# Supplementary Note: Sequential substitutions in an 85-residue minibinder against a DUF3703 domain-containing protein

## The starting complex and its site

The target was a DUF3703 domain-containing protein from Pseudomonadota. The binder was a minibinder built from four strands and one helix.

Target sequence: MTMALQQAFAAELDAARDNWRQGRLDAAFTHLENAHVLGQRRLGWHFHVHLWMLRVGWVKRDSREVLGQLWRLFLTPFGHLTGRLPIGNTGGANVSAFKPMPVRKELEEVLREHSPLDR

Starting binder sequence: DLEGAKIIEATLSNGDNYLRQRFDRDKKTVEPEQYVDGEVESFEADFDDSNEKEVLEIFAAAVVILMEAAKKPLEDVEVKIKFEP

Predicted starting complex, target first:
């Protein structure tokens, strides 16, 4: 069922945007990392998260994050075309774009039953 | 128009660091490459005639994002885009 996944993704994005508006850029980015894990298997959501990560990196004047997010925006559609999606990756420039990472347990349930790639 | 090109290569650079994405119709590959602070990461995705139009559209969208990024004030950012018919 995609409704639970969509609600969890939207909640993380809403939290990221709220923290961003309050100037809490590191907290905003943490919520974007959660949103990345949740939305990684859907191309549109995956792109959207990286656009927000780019925006946060830009406001922070963090050129490494900006370059890293542009790199990930280029990779995202091709990861979906090839099926190379490193599950659990948080999406920040501080990790390799290709590295799978442990998924936190609260996110794992939402992801297991509702991935488009399981079709 | 991107549909006529055999090679499309977009490079965004900031000092010595760069991100380069290369679409090659003859090889049927997309080859993104990143060099940041001495570390190289690269990827090669293959495509075929059945999904070439989709791959090109996705690549074109990524190029647009690069062009938008180049309009914003970040020091020492340069974008180069190269087409080979």
């Amino acid at each position: 069922m995609t409704m639970a996944l969509q609600q969890a993704f939207a909640a993380e994005l809403d939290a990221a945007r709220d923290n961003w508006r309050q100037g809490r850029l590191d907290a905003a980015f943490t919520h974007l990392e959660n949103a990345h894990v949740l939305g990684q298997r859907r191309l549109g959501w995956h792109f959207h998260v990286h656009l927000w990560m780019l925006r946060v990196g830009w406001v922070k004047r963090d050129s490494r994050e900006v370059l890293g997010q542009l790199w990930r925006l280029f990779l995202t559609p091709f990861g979906h075309l090839t099926g190379r999606l490193p599950i659990g990756n948080t999406g920040g420039a501080n990790v390799s774009a290709f590295k799978p990472m442990p998924v936190r347990k609260e996110l794992e349930e939402v992801l297991r039953e509702h991935s488009p790639l399981d079709r | 128009d991107l549909e006529g090109a055999k090679i499309i290569e977009a490079t965004l650079s900031n000092g010595d660091n760069y991100l380069r994405q290369r679409f090659d119709r003859d090889k049927k590959t997309v080859e993104p490459e990143q060099y940041v602070d001495g570390e190289v990461e690269s990827f090669e995705a293959d495509f075929d005639d059945s999904n070439e139009k989709e791959v090109l559209e996705i690549f074109a969208a990524a190029v647009v994002i690069l062009m938008e990024a180049a309009k914003k004030p970040l020091e020492d950012v340069e974008v180069k885009i190269k087409f080979e018919p």

All structures and outcomes described here were predicted by computer, with each outcome judged at the binding interface; none was measured.

The target's site was mostly helical and largely apolar, running through F47, L54, W58, L67, L70, W71, F74 and F78. R64 added a positive charge, and a loop carrying R84, S96, A97 and F98 closed one edge. The binder laid its sheet and one helix face over this surface. Its L12, L19 and L66 met target L70, its P32 and Q34 met W71, and its D37 formed a salt bridge with R64.

Each variant was compared with the incumbent, the best design up to that point. The starting design was the first incumbent.

## Strand 1, the R64 loop and the helix

The first variant carried N14E. N14, on strand 1, made only light contact with target S63 and L67.

Predicted affinity annotation (N14E): decline from the incumbent. The substitution was not kept. The variant's modelled pose was too uncertain to show new contacts. A likely reason is that glutamate brought a charge close to apolar L67.

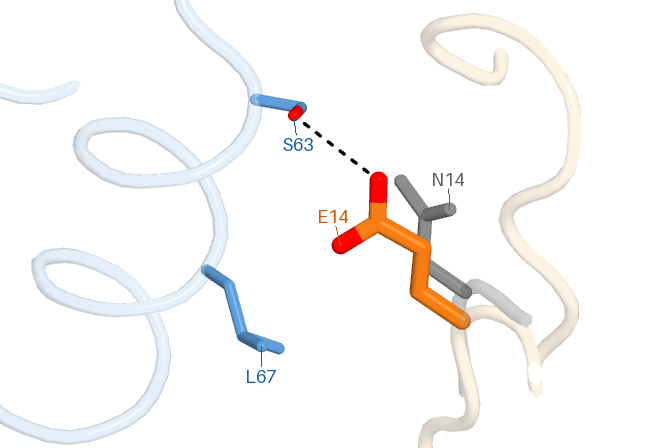
Close-up of N14E near target S63 and L67, with the old side chain in gray, the new one in orange and the target's residues in blue. The close-ups each come from a single predicted structure, whose polar contacts are dashed; the description keeps to bonds found in a majority of the models.

The next variant combined D37P and L66F. D37, in a loop, held the salt bridge with target R64, while L66, on the helix, sat against L70 and F74.

For predicted binding to the target, D37P with L66F was harmful, and the incumbent stood. The new contacts could not be read reliably. Proline has no charge to offer R64, which may have contributed, but the pair does not show which substitution mattered.

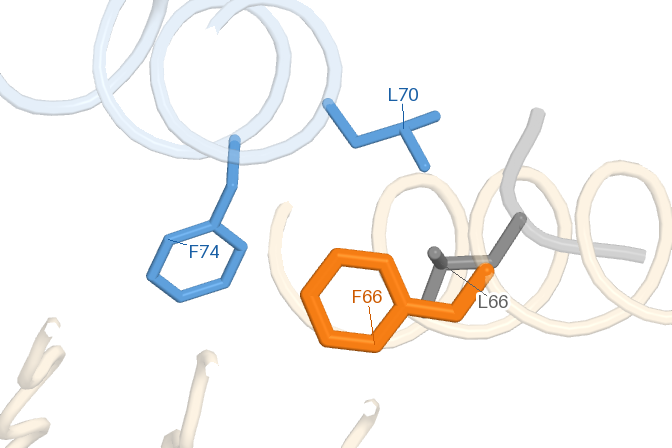
Close-up of L66F beside target L70 and F74.

F59Y and A62L then changed two helix positions together. F59 lightly touched target F78, and A62 lay against F74.

F59Y with A62L, when placed in the incumbent, was predicted to shift binding to the target unfavorably. Neither was carried forward. No dependable pose was available. Leucine is much larger than alanine, so crowding near F74 is one possible cause.

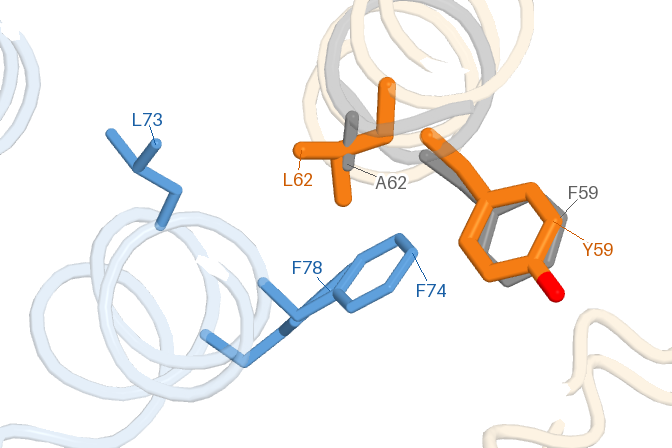
Close-up of F59Y and A62L near target L73, F74 and F78, with the variant laid onto the earlier design's pose.

The following variant paired E33P with D37N. E33, on strand 3, made slight contact with target W71; D37 again supplied the salt bridge to R64.

Predicted affinity annotation (E33P, D37N): decline from the incumbent, which was retained. The pose gave no trustworthy contacts. Asparagine is neutral and cannot form a salt bridge with R64, a plausible part of the loss, though E33P was not tested apart from it.

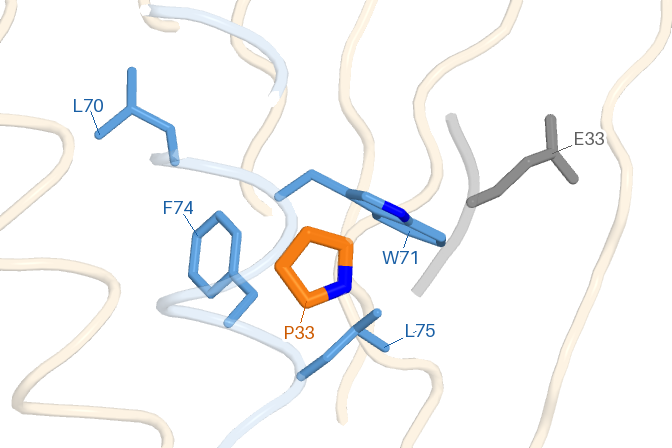
Close-up of E33P near target L70, W71, F74 and L75, with the variant laid onto the earlier design's pose.

E54R and F59Q came next, both on the helix. E54 grazed target L81, and F59 grazed F78.

For predicted binding to the target, E54R with F59Q was harmful; both were dropped. The resulting contacts remained unresolved. Glutamine is more polar than phenylalanine and probably suits the surroundings of F78 less well, but the share of each substitution is unknown.

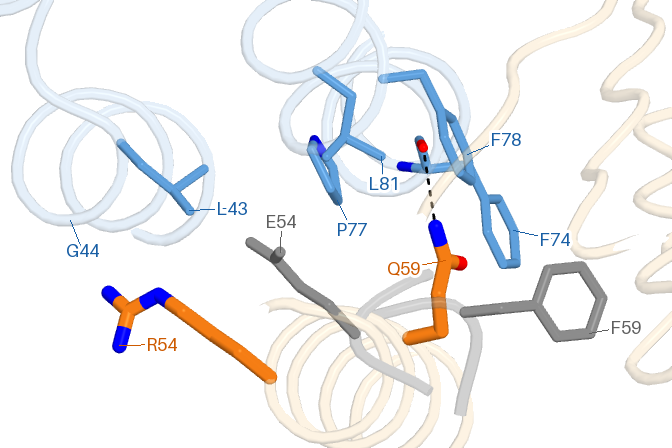
Close-up of E54R and F59Q near target L43, G44, F74, P77, F78 and L81.

## The strand face over L70, L75 and F78

One variant carried L19M alone. L19, on strand 2, was in contact with target L70, W71 and F74, near the middle of the site.

L19M, when placed in the incumbent, was predicted to leave binding to the target about where it was. The leucine was kept. The new contacts were not modelled with confidence, but both side chains are apolar and similar in size, which may explain the small effect.

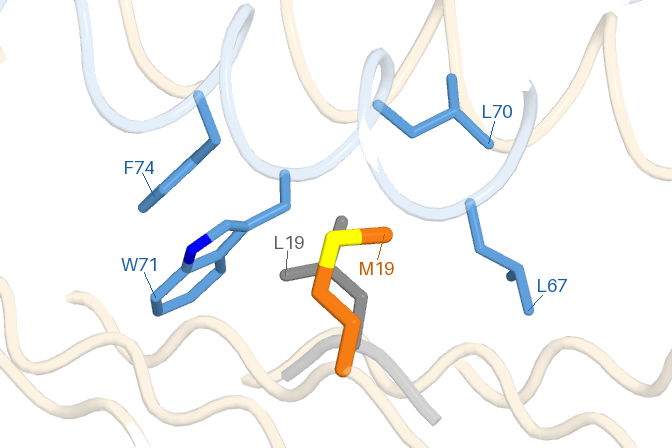
Close-up of L19M near target L67, L70, W71 and F74.

Another joined F43I to P73N. F43, on strand 4, covered target L75, T82, R84 and F98. P73, at the far end of the helix, lightly touched W58 and R61.

Predicted affinity annotation (F43I, P73N): decline from the incumbent, so neither was adopted. The variant's contacts were too uncertain to interpret. Isoleucine lacks the broad aromatic ring that F43 offered this patch, a possible cause that the pairing leaves unproven.

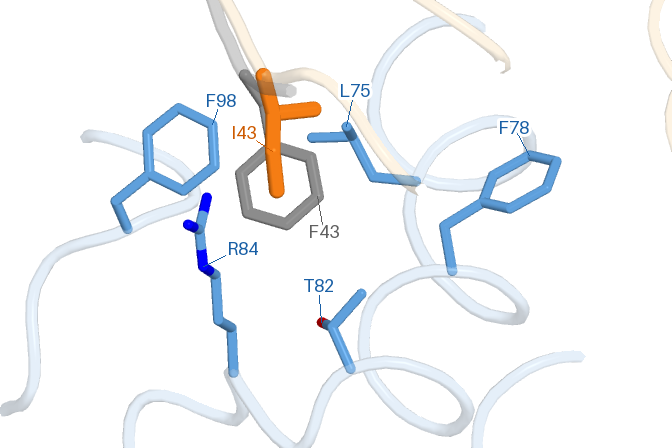
Close-up of F43I near target L75, F78, T82, R84 and F98.

V30W was tried by itself. V30, on strand 3, rested against target F78.

For predicted binding to the target, V30W was harmful, and valine stayed. No reliable set of new contacts emerged. Tryptophan is far bulkier than valine, so it may simply have been too large for the space beside F78.

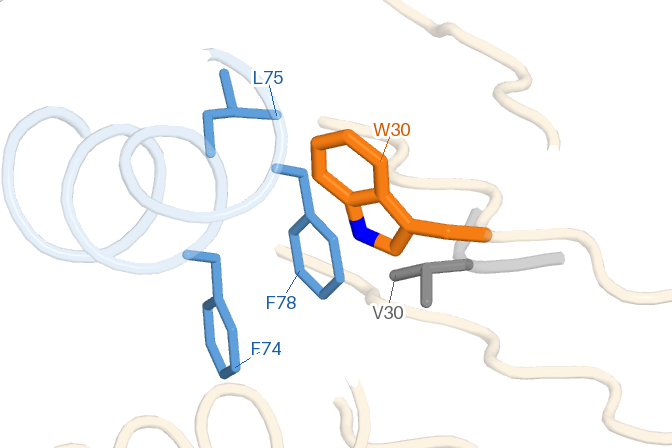
Close-up of V30W near target F74, L75 and F78.

L12D and K72E were combined in the next variant. L12, on strand 1, met target L67 and L70, and K72, on the helix, lay against W58.

L12D with K72E, when placed in the incumbent, was predicted to shift binding to the target unfavorably. Neither was kept. The modelled pose could not be trusted for contacts. Aspartate in place of leucine put a charge opposite two leucines, a likely penalty, although K72E may also have contributed.

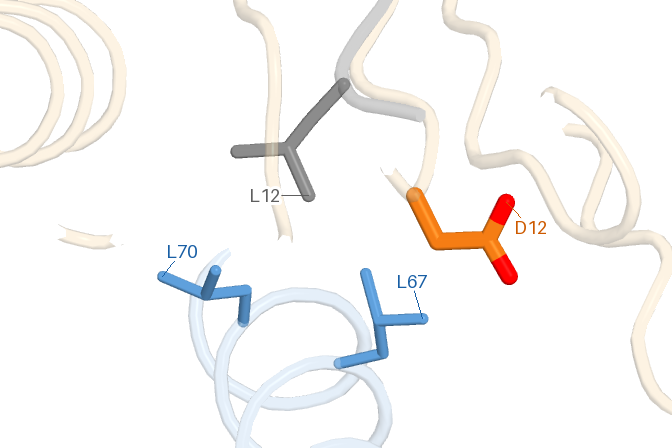
Close-up of L12D near target L67 and L70, with the variant laid onto the earlier design's pose.

## Helix position 66 and strand 3

D26N and L66V were made together. D26 was in a loop with no steady target contact. L66 sat against target L70 and F74.

Predicted affinity annotation (D26N, L66V): improvement over the incumbent. Both substitutions were carried forward. V66 kept L70 and F74 and added L73, while N26 still had no steady contact. Elsewhere, E41 exchanged S96 for F98, P73 met W58, and A70 replaced A69 at L70; A62 lost F74. The shorter valine may fit the helix surface better, but D26N was not separated from it.

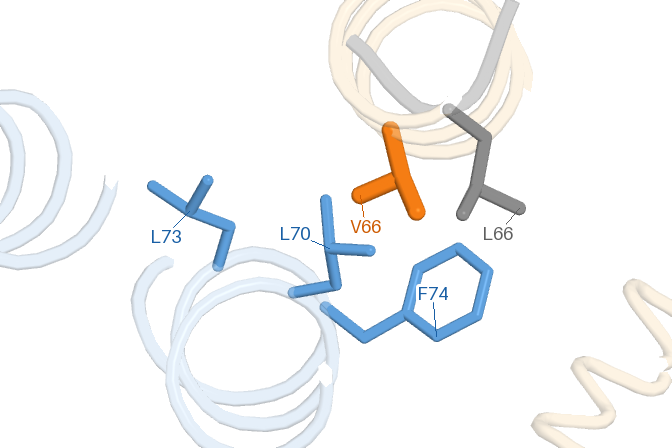
Close-up of L66V near target L70, L73 and F74.

With that design as the incumbent, V30Y and P32Y altered two positions on strand 3. V30 touched target F78, and P32 lay against W71 and L75.

For predicted binding to the target, V30Y with P32Y was strongly harmful, and both were rejected. The contacts of the new tyrosines could not be determined. Two large aromatic side chains probably overfilled this stretch of the interface.

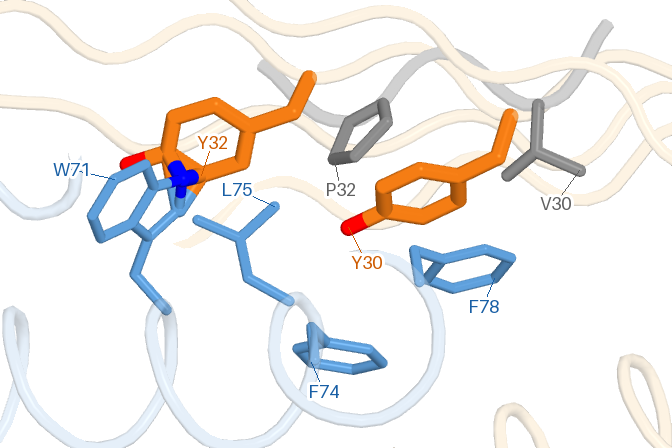
Close-up of V30Y and P32Y near target W71, F74, L75 and F78.

P32A then changed strand 3 at a single position. The proline it replaced still rested on target W71 and L75.

P32A, when placed in the incumbent, was predicted to shift binding to the target favorably, and by a large margin. Alanine was carried forward. A32 met W71 and F74. The Q34 side chain gained a hydrogen bond to the backbone of L67, V30 reached F74, and E41 regained S96. Some contacts were lost: L19 with F74, F43 with T82, and A45 with F78. The smaller side chain may have let strand 3 settle better on the target.

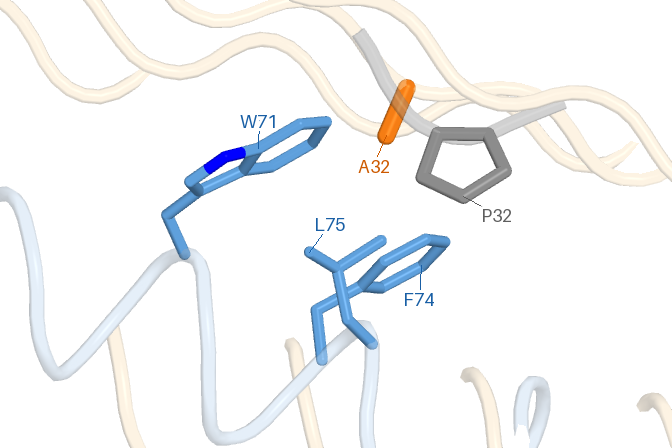
Close-up of P32A near target W71, F74 and L75.

## Position 14 and the center of the sheet

N14H returned to strand 1. In the new incumbent, N14 made only slight contact with target S63.

Predicted affinity annotation (N14H): no clear departure from the incumbent, and asparagine stayed. H14 lightly touched S63 and L67. Such slight contact both before and after probably accounts for the small effect.

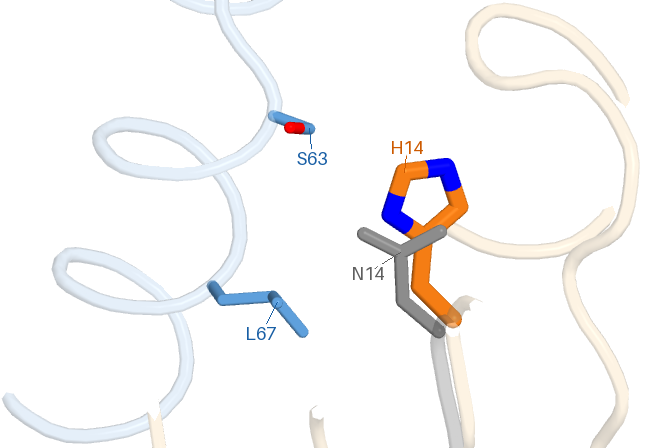
Close-up of N14H near target S63 and L67.

A32I was paired with E75D. A32 lay against target W71 and F74, while E75, in the loop after the helix, had no steady contact.

For predicted binding to the target, A32I with E75D was strongly harmful; neither was kept. I32 met the same two residues as alanine, and D75 still touched nothing steadily. E41 lost its side-chain hydrogen bond to the backbone of A97 and its contact with F98. The added bulk of isoleucine may have disturbed the fit, though the contacts at position 32 itself do not explain the size of the drop.

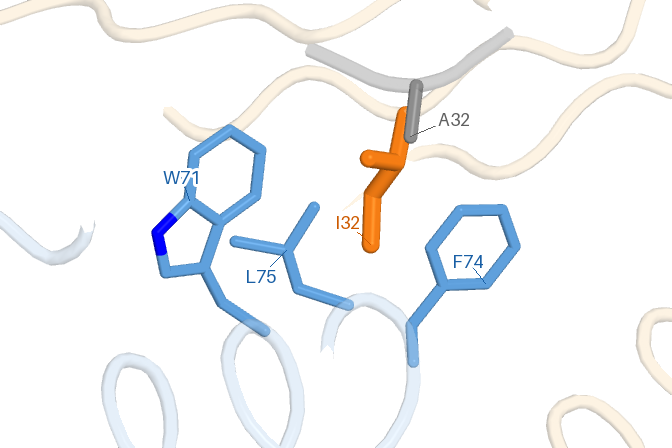
Close-up of A32I near target W71, F74 and L75.

The next variant held Q34M and A69L. The Q34 side chain was hydrogen-bonded to the backbone of target L67 and also lay on W71. A69, on the helix, touched L70.

Q34M with A69L, when placed in the incumbent, was predicted to shift binding to the target unfavorably and by a large margin. The incumbent was unchanged. M34 kept W71 but lost the hydrogen bond, which methionine is poorly suited to replace. L69 added W58 to L70, and F43 gained W71. The lost polar contact is a reasonable suspect, but A69L cannot be excluded.

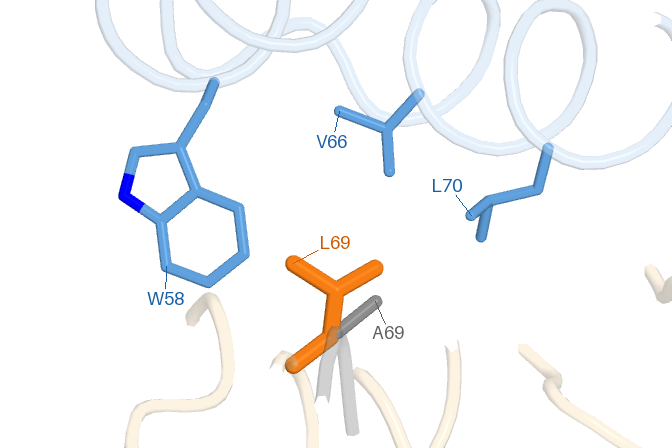
Close-up of A69L near target W58, V66 and L70.

Q21I and V30Y were then placed together on the sheet. Q21, on strand 2, met target F74, and V30 met F74 and F78.

Predicted affinity annotation (Q21I, V30Y): large decline from the incumbent, with neither retained. I21 still met F74, whereas Y30 kept only F78. The salt bridge to R64 passed from D37 to E39. N17 gained L67 and I58 gained L81, but V55 lost F78 and A69 lost L70. The larger tyrosine may have fitted poorly at position 30; the role of Q21I remains open.

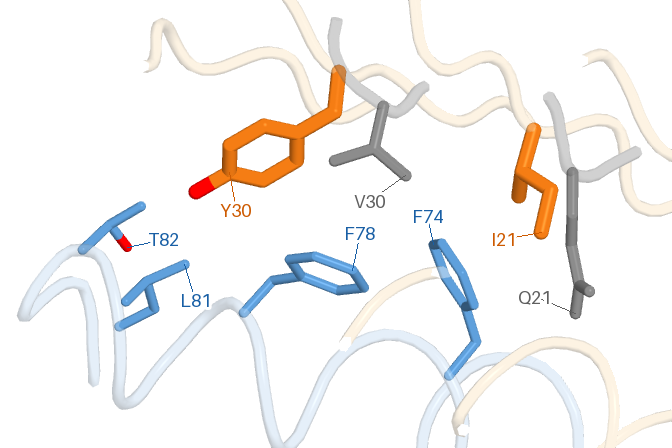
Close-up of Q21I and V30Y near target F74, F78, L81 and T82.

## The W58 and L67 edge

Q21M was introduced with P73L. Q21 touched target F74, and P73, near the end of the helix, only brushed W58.

For predicted binding to the target, Q21M with P73L was beneficial, and both were carried forward. M21 kept F74. L73 reached L54 and W58, and its backbone formed a hydrogen bond to W58. N14 and N17 now met L67, and F59 met F78, while V55, A69 and K72 lost their contacts with F78, L70 and W58. Apolar leucine probably suits the L54 and W58 patch, but the gain belongs to the pair.

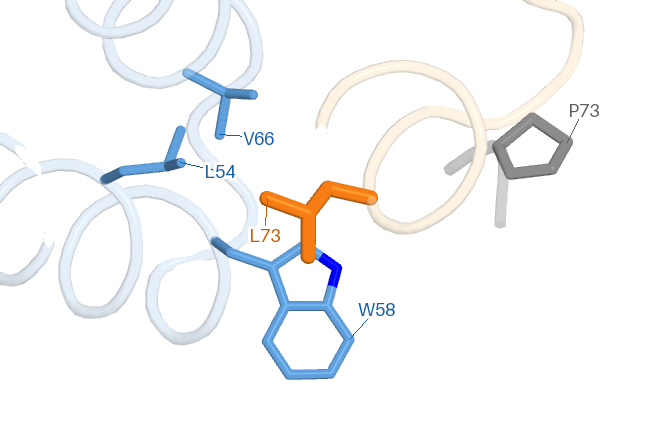
Close-up of P73L near target L54, W58 and V66, with the old binder laid onto the new pose.

V66I and L74Y followed. V66 rested against target L70 and F74, and L74, in the loop after the helix, against V66 and L67.

V66I with L74Y, when placed in the incumbent, was predicted to shift binding to the target unfavorably. Neither was adopted. I66 added L73 to its neighbors. Y74 kept V66 and L67, and its side chain formed hydrogen bonds to the backbones of S63 and L67. L73 also gained V66, while N14 lost L67. More contacts did not bring a better outcome, and the contacts do not explain why.

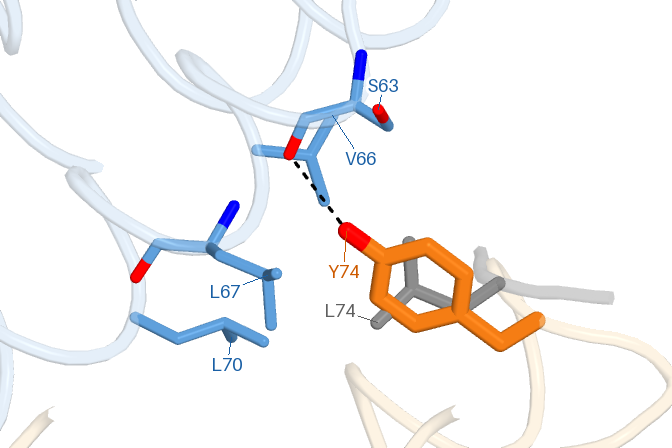
Close-up of L74Y near target S63, V66, L67 and L70.

The last variant combined N14H and E44T. N14 now lay against target L67, and the backbone of E44, on strand 4, was hydrogen-bonded to R84.

Predicted affinity annotation (N14H, E44T): no clear departure from the incumbent, which was kept. H14 made only light contact with S63 and L67. T44 retained the hydrogen bond to R84, as might be expected of a bond made by the backbone rather than the side chain.

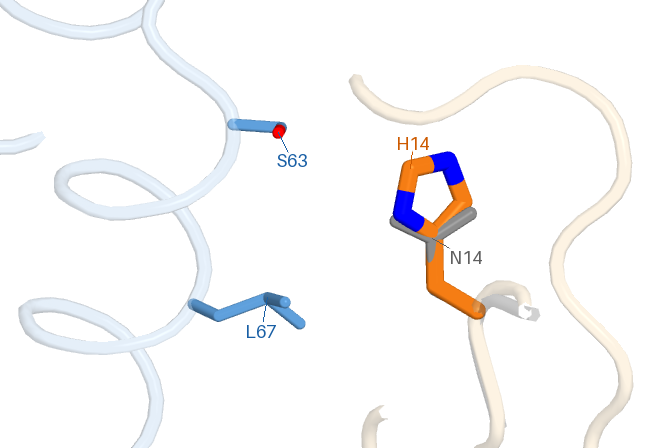
Close-up of N14H near target S63 and L67.

## The final complex and what the target wants

The best design overall was the one set by Q21M with P73L. It differed from the start by D26N, L66V, P32A, Q21M and P73L, and its predicted improvement over the start was large.

Final binder sequence: DLEGAKIIEATLSNGDNYLRMRFDRNKKTVEAEQYVDGEVESFEADFDDSNEKEVLEIFAAAVVIVMEAAKKLLEDVEVKIKFEP

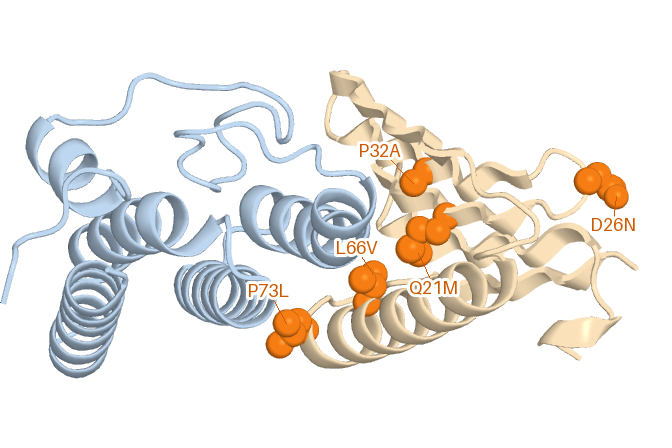
The whole final complex, with the target in pale blue, the binder in pale orange and the side chains that differ from the start as orange spheres.

The predictions favor a mostly apolar binder face of carefully limited size. The clearest lesson is at position 32, over W71 and F74: alanine alone brought a large gain over proline, and the variants with tyrosine or isoleucine there fared far worse. Position 30, beside F78, favors valine. Tryptophan alone was harmful, and tyrosine appeared in two strongly harmful pairs. Position 19 accepts leucine or methionine.

On the helix, valine at 66 and leucine at 73 belong to the best design, as does methionine at 21 on the sheet, but each arrived in a pair, so their separate values are unproven. Phenylalanine at 43 and 59 and alanine at 62 and 69 are also favored, with the same caution.

Polar groups seem most useful where they have a defined partner. Q34 bonds to the backbone of L67, and E41, never varied, bonds to W71, S96 and the backbone of A97. An acid at 37 can pair with R64, but that salt bridge is not among the final design's contacts, so its importance is uncertain. Position 14 tolerates asparagine or histidine, but not glutamate.

What to avoid, on these predictions, is charge facing the L67 and L70 surface, large side chains at 30 and 32, and the assumption that more contacts mean better binding.